# Reading a minibinder's interface with a Saganbacteria protein

The starting design is a 93-residue helical minibinder against a redox-active protein from Saganbacteria, possibly a single domain of it.

Target sequence: MKSDEAIDNFFGRNGKKRLNCAQSVAAVFINNGFFSEEDFFDLKNCGFGKAPQGYCGSVYAAHCILGKVSKAKAEKFNNEFIAYAKFLTCKEIRMMEKIKCFQTVKKATELIEKILML

Starting binder: GNEGLSLEELEERAERDEEEDQKEFEKISKIFNSLTPEQQVKFIFEMAEKGNSLIMSNYYAFRRRHPELLAAYMAKNGISAAEVKAMKKKLNQ

Modelled complex:
């Protein structure tokens, strides 16, 4: 499952190199053509609240992937992710909802896969 | 390794390791951004030769902005496209 791979990327287990939350999500979609190797490395400074506007890195990666496809798909992601986590920002998700970063990695990956019908 | 660690312990380790990587990346990028383009391309290959994978986003940013300088540096220094591909593969391990 792509979400299992994304979590392994985040933890650096099962032979995976440890990645931040944004890169962990993005890495499992590189081969689908939605995310270039160059775009992937640009996410290096987007983990743990460092993404633009304080976005959760997993959410930011989803915007980068889905925004290339359509604005409507990115908005659908936002609506479904908010239903899960109440917020889109790292600080609010972690502090207000007690949701850990690995849980955001899992959920974002599942939503992207669902929305892209993969 | 990761054996015997709880999900919470794995999360805490991931956060600490990310903070460390971000600090090192900031140091590298600060040096890189202080350089002229001619110095930047030299710095990229020096860091890559040392095995520092944190240089990769700066390599791609440089390639976008200065593709002709990159090509000229590679030609002057006898660096082939195959050697760059091998370098990228090694750094991604």
């Amino acid at each position: 499952m792509k979400s299992d791979e994304a979590i392994d990327n985040f933890f650096g287990r099962n032979g995976k190199k440890r990645l931040n939350c944004a890169q962990s999500v993005a890495a499992v979609f590189i081969n689908n053509g939605f995310f270039s190797e160059e775009d992937f490395f640009d996410l290096k400074n987007c983990g743990f609240g460092k993404a633009p506007q304080g976005y959760c890195g997993s959410v930011y990666a989803a915007h980068c992937i889905l925004g290339k496809v359509s604005k409507a798909k990115a908005e659908k992601f936002n609506n479904e992710f908010i239903a899960y986590a109440k917020f889109l920002t790292c600080k609010e998700i972690r502090m207000m909802e007690k949701i850990k970063c690995f849980q955001t990695v899992k959920k974002a990956t599942e939503l992207i896969e669902k929305i892209l019908m993969l | 390794g990761n054996e015997g660690l709880s999900l919470e312990e794995l999360e805490e380790r991931a956060e600490r390791d990310e903070e460390e990587d971000q600090k090192e990346f900031e140091k590298i990028s600060k040096i890189f951004n202080s350089l002229t383009p001619e110095q930047q391309v030299k710095f990229i290959f020096e860091m890559a030769e040392k095995g520092n994978s944190l240089i990769m986003s700066n390599y791609y940013a440089f390639r976008r902005r200065h593709p002709e300088l990159l090509a000229a540096y590679m030609a002057k220094n006898g660096i082939s496209a195959a050697e760059v591909k091998a370098m990228k593969k090694k750094l991604n391990q």

The binder's first helix lies along target Phe10, Phe11, Arg18, Phe48 and the stretch from Lys100 to Phe102. Its third helix meets target Glu38, Phe41, Asp42 and Lys44, and its fifth also reaches Phe41.

Every structure and outcome here is computed, and nothing was measured. Each candidate is made from, and compared with, the best binder so far, called the working design.

## Helix 1 and the target's aromatic residues

Binder Leu10 rests on target Phe11, Glu15 meets target Phe48 and Arg94, and Gln22 touches target Lys50 and hydrogen-bonds to the Gly47 backbone. With L10M, E15G and Q22D, does the binder hold on any differently?

Yes, its predicted hold weakens. No reliable pose emerges, so the contacts cannot explain why.

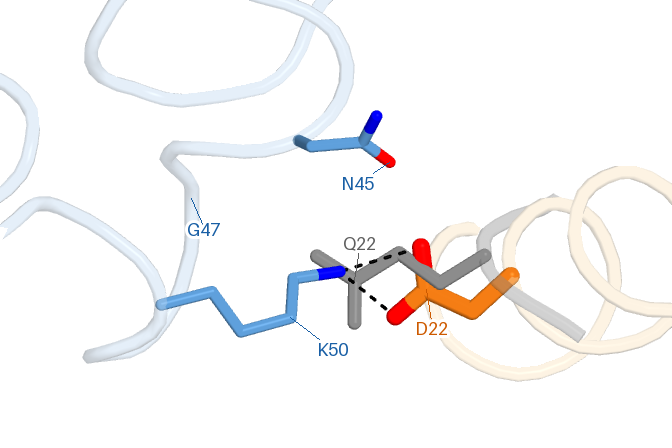
Q22D near target Asn45, Gly47 and Lys50, with the old side chain gray, the new one orange and target residues blue. Only one of the repeated predictions is pictured each time, with dashes for its possible hydrogen bonds; the discussion ignores those that don't recur across predictions.

Binder Glu11 lies against target Phe10, Lys100 and Cys101, and hydrogen-bonds to the backbone of Cys101 and Phe102. Does E11R damage the interface?

Yes, predicted binding suffers greatly, and the binder finds no dependable placement. A long, positive side chain probably suits neither those backbone groups nor the neighboring lysine.

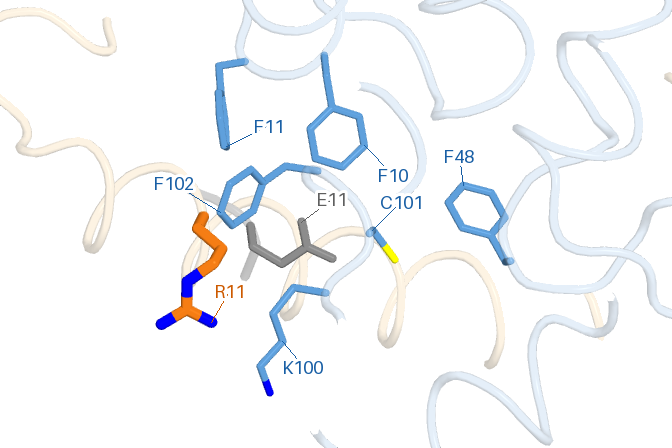
E11R near target Phe10, Lys100, Cys101 and Phe102.

Besides Glu11, the binder has Glu18, paired with target Arg18, and Arg64, paired with target Glu38 and Asp42. Do E11L, E18K and R64L leave it binding better or worse?

Far worse, by prediction, with no trustworthy pose. Reversing one complementary charge and removing another could both contribute.

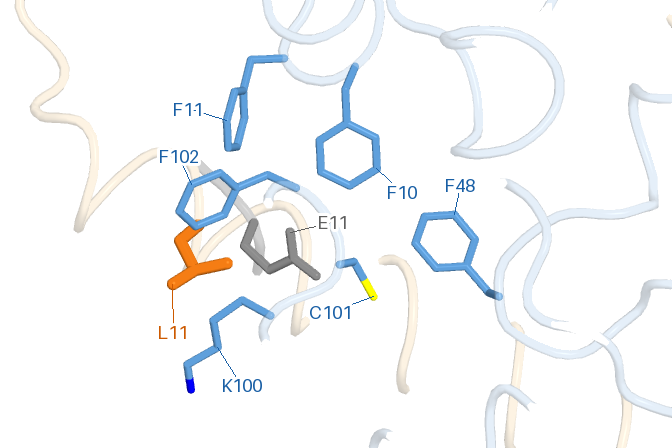
E11L near target Phe10, Lys100, Cys101 and Phe102.

Binder Ala14 sits beside Glu11 on target Phe10, while Ser57 grazes target Phe41 and Asp42. Weaker or stronger: the binder with E11I, A14E and S57P?

Neither, in the model, and the starting design stays. The pose shifts: Ile11 lacks the backbone bonds but contacts target Phe11, Lys100 and Phe102, Glu14 pairs with target Arg18, and Pro57 reaches target Asn45 and Lys50. Gains may offset losses.

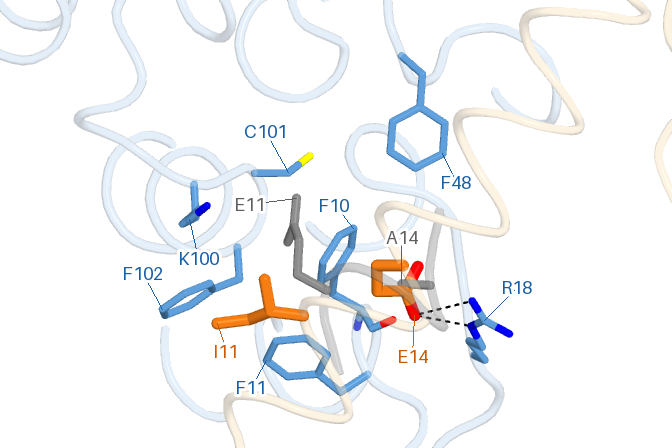
E11I and A14E near target Phe10, Phe11, Arg18 and Phe102.

Binder Leu10 touches target Phe11, Arg64 pairs with target Glu38 and Asp42, and Leu91 skims target Lys17. Which way does binding change with L10F, R64K and L91I?

Downward, the prediction says. The substitutions are fairly conservative, but without a credible pose the cause stays unknown.

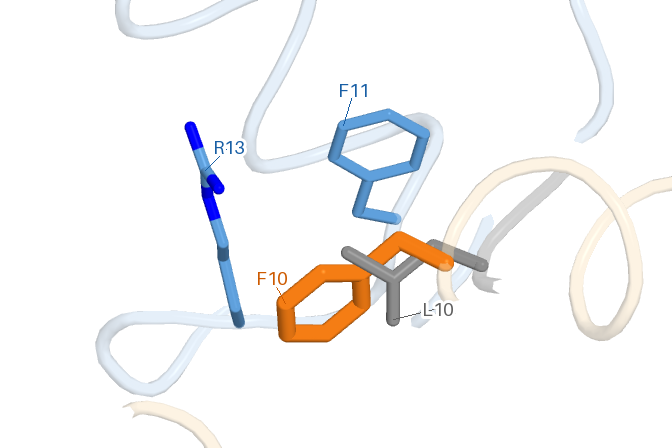
L10F near target Phe11 and Arg13.

Binder Glu11 bonds to the target backbone, while Ser53 and Lys88 only brush target Lys17 and Glu37, respectively. In which direction do E11Y, S53W and K88Y push binding?

Sharply downward in the model, with no settled pose. The added aromatic rings may be too bulky.

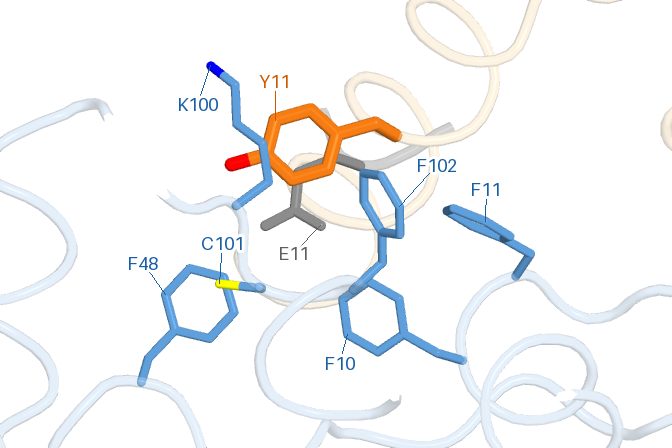
E11Y near target Phe10, Lys100, Cys101 and Phe102.

## Around target Lys44 and Gly47

Binder Asp17 pairs with target Arg18, Ser53 brushes target Lys17, and Asn92 leans on target Phe41. Do D17G, S53E and N92T change the binder's hold?

Yes, it is predicted to hold on better, and this becomes the working design. Glu53 forms salt bridges with target Lys17 and Lys44, Gly17 hydrogen-bonds to target Arg18 through its backbone, and Thr92 stays on Phe41. An acid between lysines is a plausible reason, though it is not tested alone.

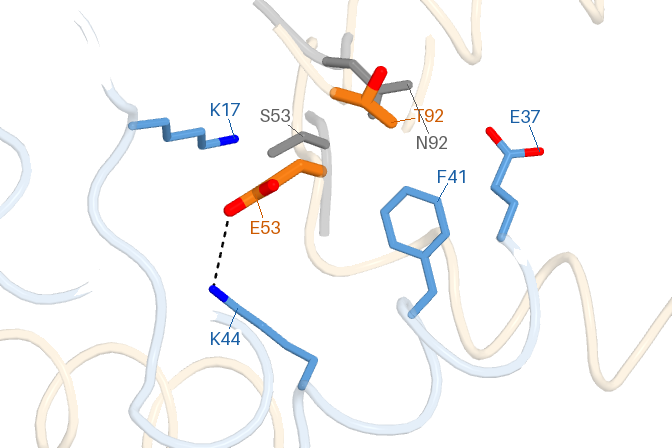
N92T and S53E near target Lys17, Phe41 and Lys44.

Binder Asn2 contacts target Arg13, Leu10 contacts target Phe11, and Gln22 now lies against target Asn45 and Lys50. Do N2Y, L10I and Q22N harm the interface?

Yes, predicted binding suffers badly. With no convincing pose, the loss cannot be traced to one substitution.

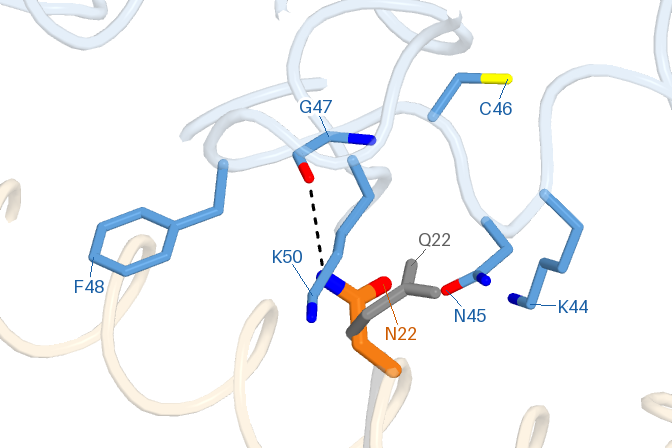
Q22N near target Asn45, Gly47 and Lys50.

Binder Leu54 rests against target Lys44. Does L54D leave binding better or worse?

Better, as computed, and the substitution is kept. Asp54 forms a salt bridge with Lys44, while binder Asp21 gives up its own and Gly17 loses its bond to target Arg18. As the only substitution, it earns the credit, probably because an acid complements the lysine's charge as leucine cannot.

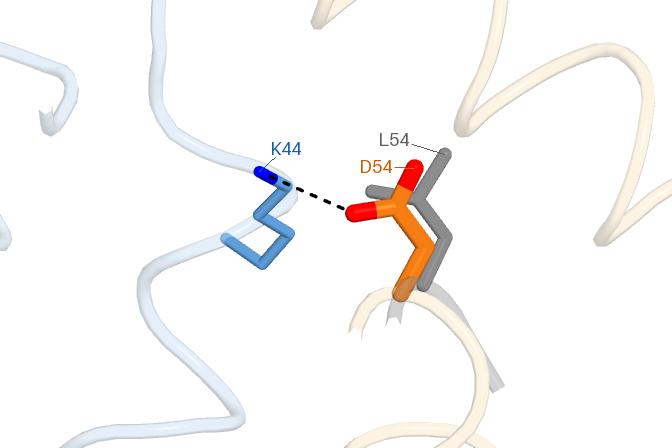
L54D beside target Lys44.

Binder Glu11 still bonds to the backbone of target Cys101 and Phe102, Gln22 bonds to target Asn45 and Gly47, and Met56 lies on target Phe41. Weaker or stronger with E11N, Q22N and M56I?

Stronger, by prediction, and all three enter the working design. Asn11 and Asn22 keep the bonds to the target backbone, and Ile56 stays on Phe41. Shorter side chains may make these contacts more snugly, though the credit cannot be divided. Evidently Q22N can be tolerated, despite its earlier company.

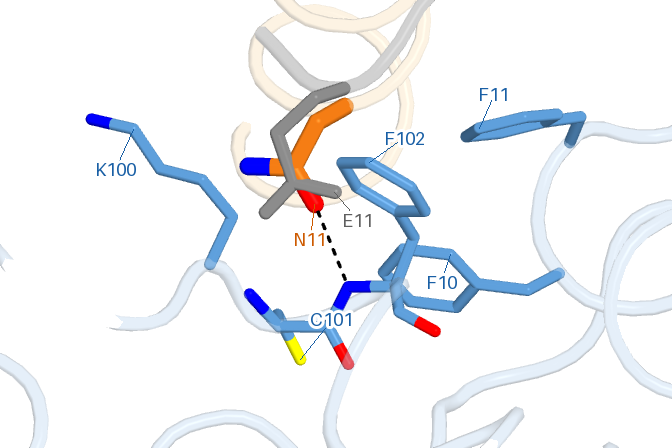
E11N near target Lys100, Cys101 and Phe102.

## The periphery, target Phe48 and the acidic patch

Binder Ser80 sits in a loop, with no lasting target contact. Which way does binding move with S80T?

No change is predicted, and it is not adopted. Thr80 also stays clear of the target, which likely explains the tie.

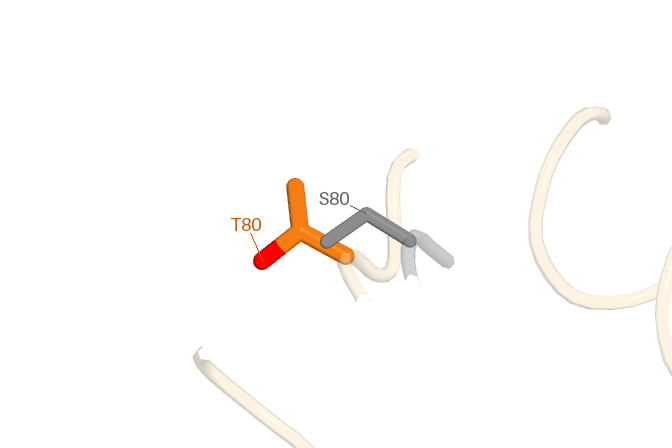
S80T, with no target residue close enough to draw.

Binder Asn11 bonds to the backbone of target Cys101 and Phe102, Ser57 grazes target Phe41 and Lys44, and Arg63 pairs with target Glu38. Where do N11S, S57A and R63T push binding?

Downward, in the model. Ser11 touches Phe102 without the hydrogen bonds, Thr63 loses its salt bridge, and Ala57 remains marginal. Shortening either position 11 or 63 could be responsible.

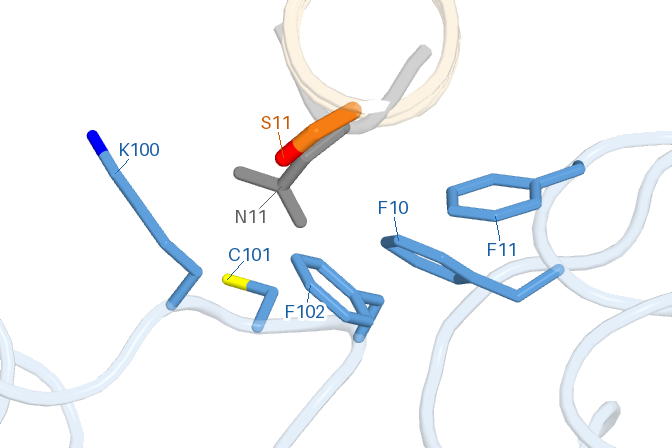
N11S near target Cys101 and Phe102.

Binder Arg13 skims target Phe11, and Phe25 covers target Lys44 and Asn45. Binder Glu18 nestles among target Phe10, Asn20, Gly47 and Phe48, bonding to the Cys21 backbone. Do R13K, E18T and F25Y alter the hold?

Yes, much of the predicted hold goes. The pose shifts, Lys13 and Tyr25 have no steady contact, Thr18 only grazes Phe48, and binder Glu53 parts from target Lys44. Threonine may be too short to replace the glutamate.

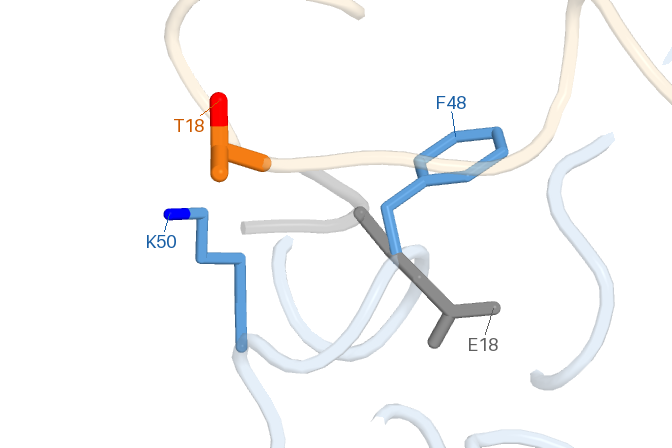
E18T near target Phe48 and Lys50, with the old binder laid onto the new pose.

Binder Gly17 lightly touches target Arg18, Glu18 bonds to the target Cys21 backbone, and Ala81 has no steady partner. Do G17Q, E18T and A81E damage the interface?

Yes, predicted binding falls steeply. Gln17 lies on Arg18, Glu81 remains unengaged, and Thr18 retains only target Gly47. Binder Glu53 again loses target Lys44. Suspicion of E18T grows, although it is never isolated.

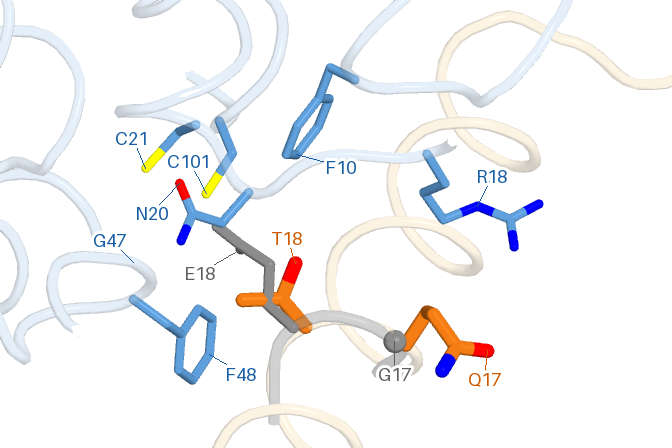
E18T and G17Q near target Arg18, Cys21, Gly47 and Phe48.

Binder Arg64 forms salt bridges with target Glu38 and Asp42. Is binding better or worse with R64I?

Far worse, as computed. Ile64 scarcely reaches Glu38, and binder Arg63 loses its bridge there too. This lone substitution suggests that the acidic patch needs a long, positive partner.

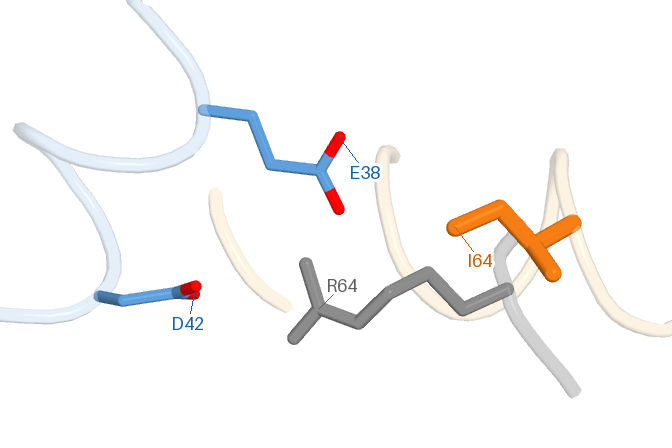
R64I near target Glu38 and Asp42.

Binder Gly17 brushes target Arg18, Phe25 covers target Lys44 and Asn45, and Thr36 has no steady partner. Weaker or stronger with G17Q, F25Y and T36S?

Weaker, by prediction. Gln17 contacts Arg18, Tyr25 keeps the same neighbors and Ser36 stays free, so the contacts explain little. This loss is milder than those of the candidates pairing G17Q or F25Y with E18T, which again implicates position 18.

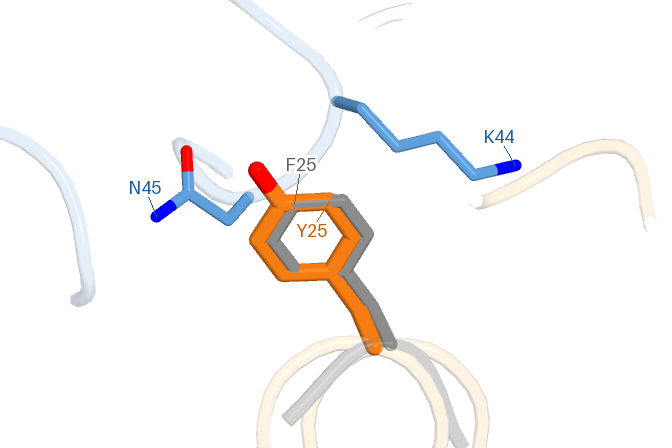
F25Y near target Lys44 and Asn45.

Binder Arg13 skims target Phe11, Ala14 sits on target Phe10, and Ser57 grazes target Phe41 and Lys44. Which way does binding go with R13W, A14V and S57R?

Far downward in the prediction, with no reliable pose. Crowding, or an arginine near Lys44, might be the cause.

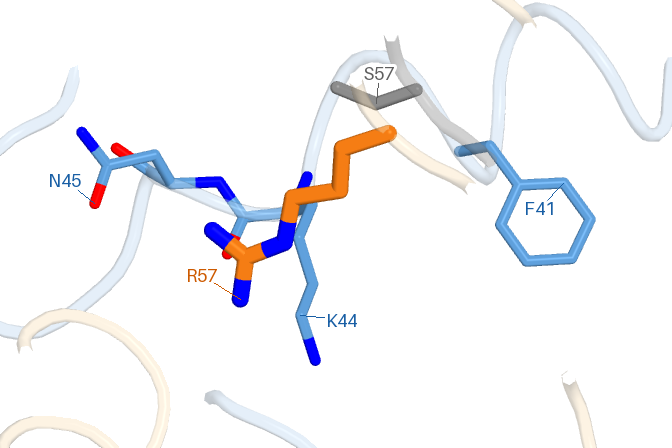
S57R near target Phe41, Lys44 and Asn45, with the variant laid onto the earlier design's pose.

## What this target wants

The best design carries E11N, D17G, Q22N, S53E, L54D, M56I and N92T. It is predicted to bind far better than the start, with a confidently modelled interface.

Final binder: GNEGLSLEELNERAERGEEEDNKEFEKISKIFNSLTPEQQVKFIFEMAEKGNEDIISNYYAFRRRHPELLAAYMAKNGISAAEVKAMKKKLTQ

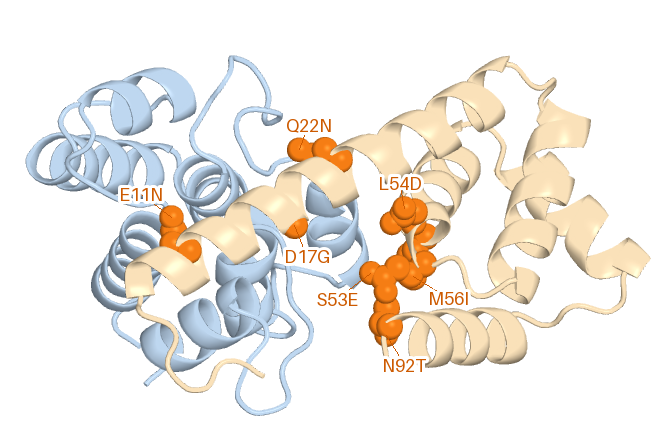
The final complex, with the target pale blue, the binder pale orange and side chains that differ from the start as orange spheres.

The predictions favor matching the target's charges along binder helix 3: acids at 53 and 54 for target Lys17 and Lys44, and arginines at 63 and 64 for target Glu38 and Asp42. Single substitutions support Asp54 and Arg64 most directly. Binder Ile56, Tyr60 and Thr92 cover target Phe41.

On helix 1, the favored design reaches the target backbone with polar side chains: Asn11 to Cys101 and Phe102, Glu18 to Cys21, and Asn22 to Gly47. Binder Leu7, Leu10 and Ala14 give nonpolar cover to target Phe10 and Phe11, and Phe25 lies over target Lys44 and Asn45.

The predictions argue most clearly against arginine at binder position 11 and against losing the charge at 64. On evidence from combined substitutions only, they also discourage shortening Glu18, replacing Leu10 or Phe25, and adding several bulky side chains at once.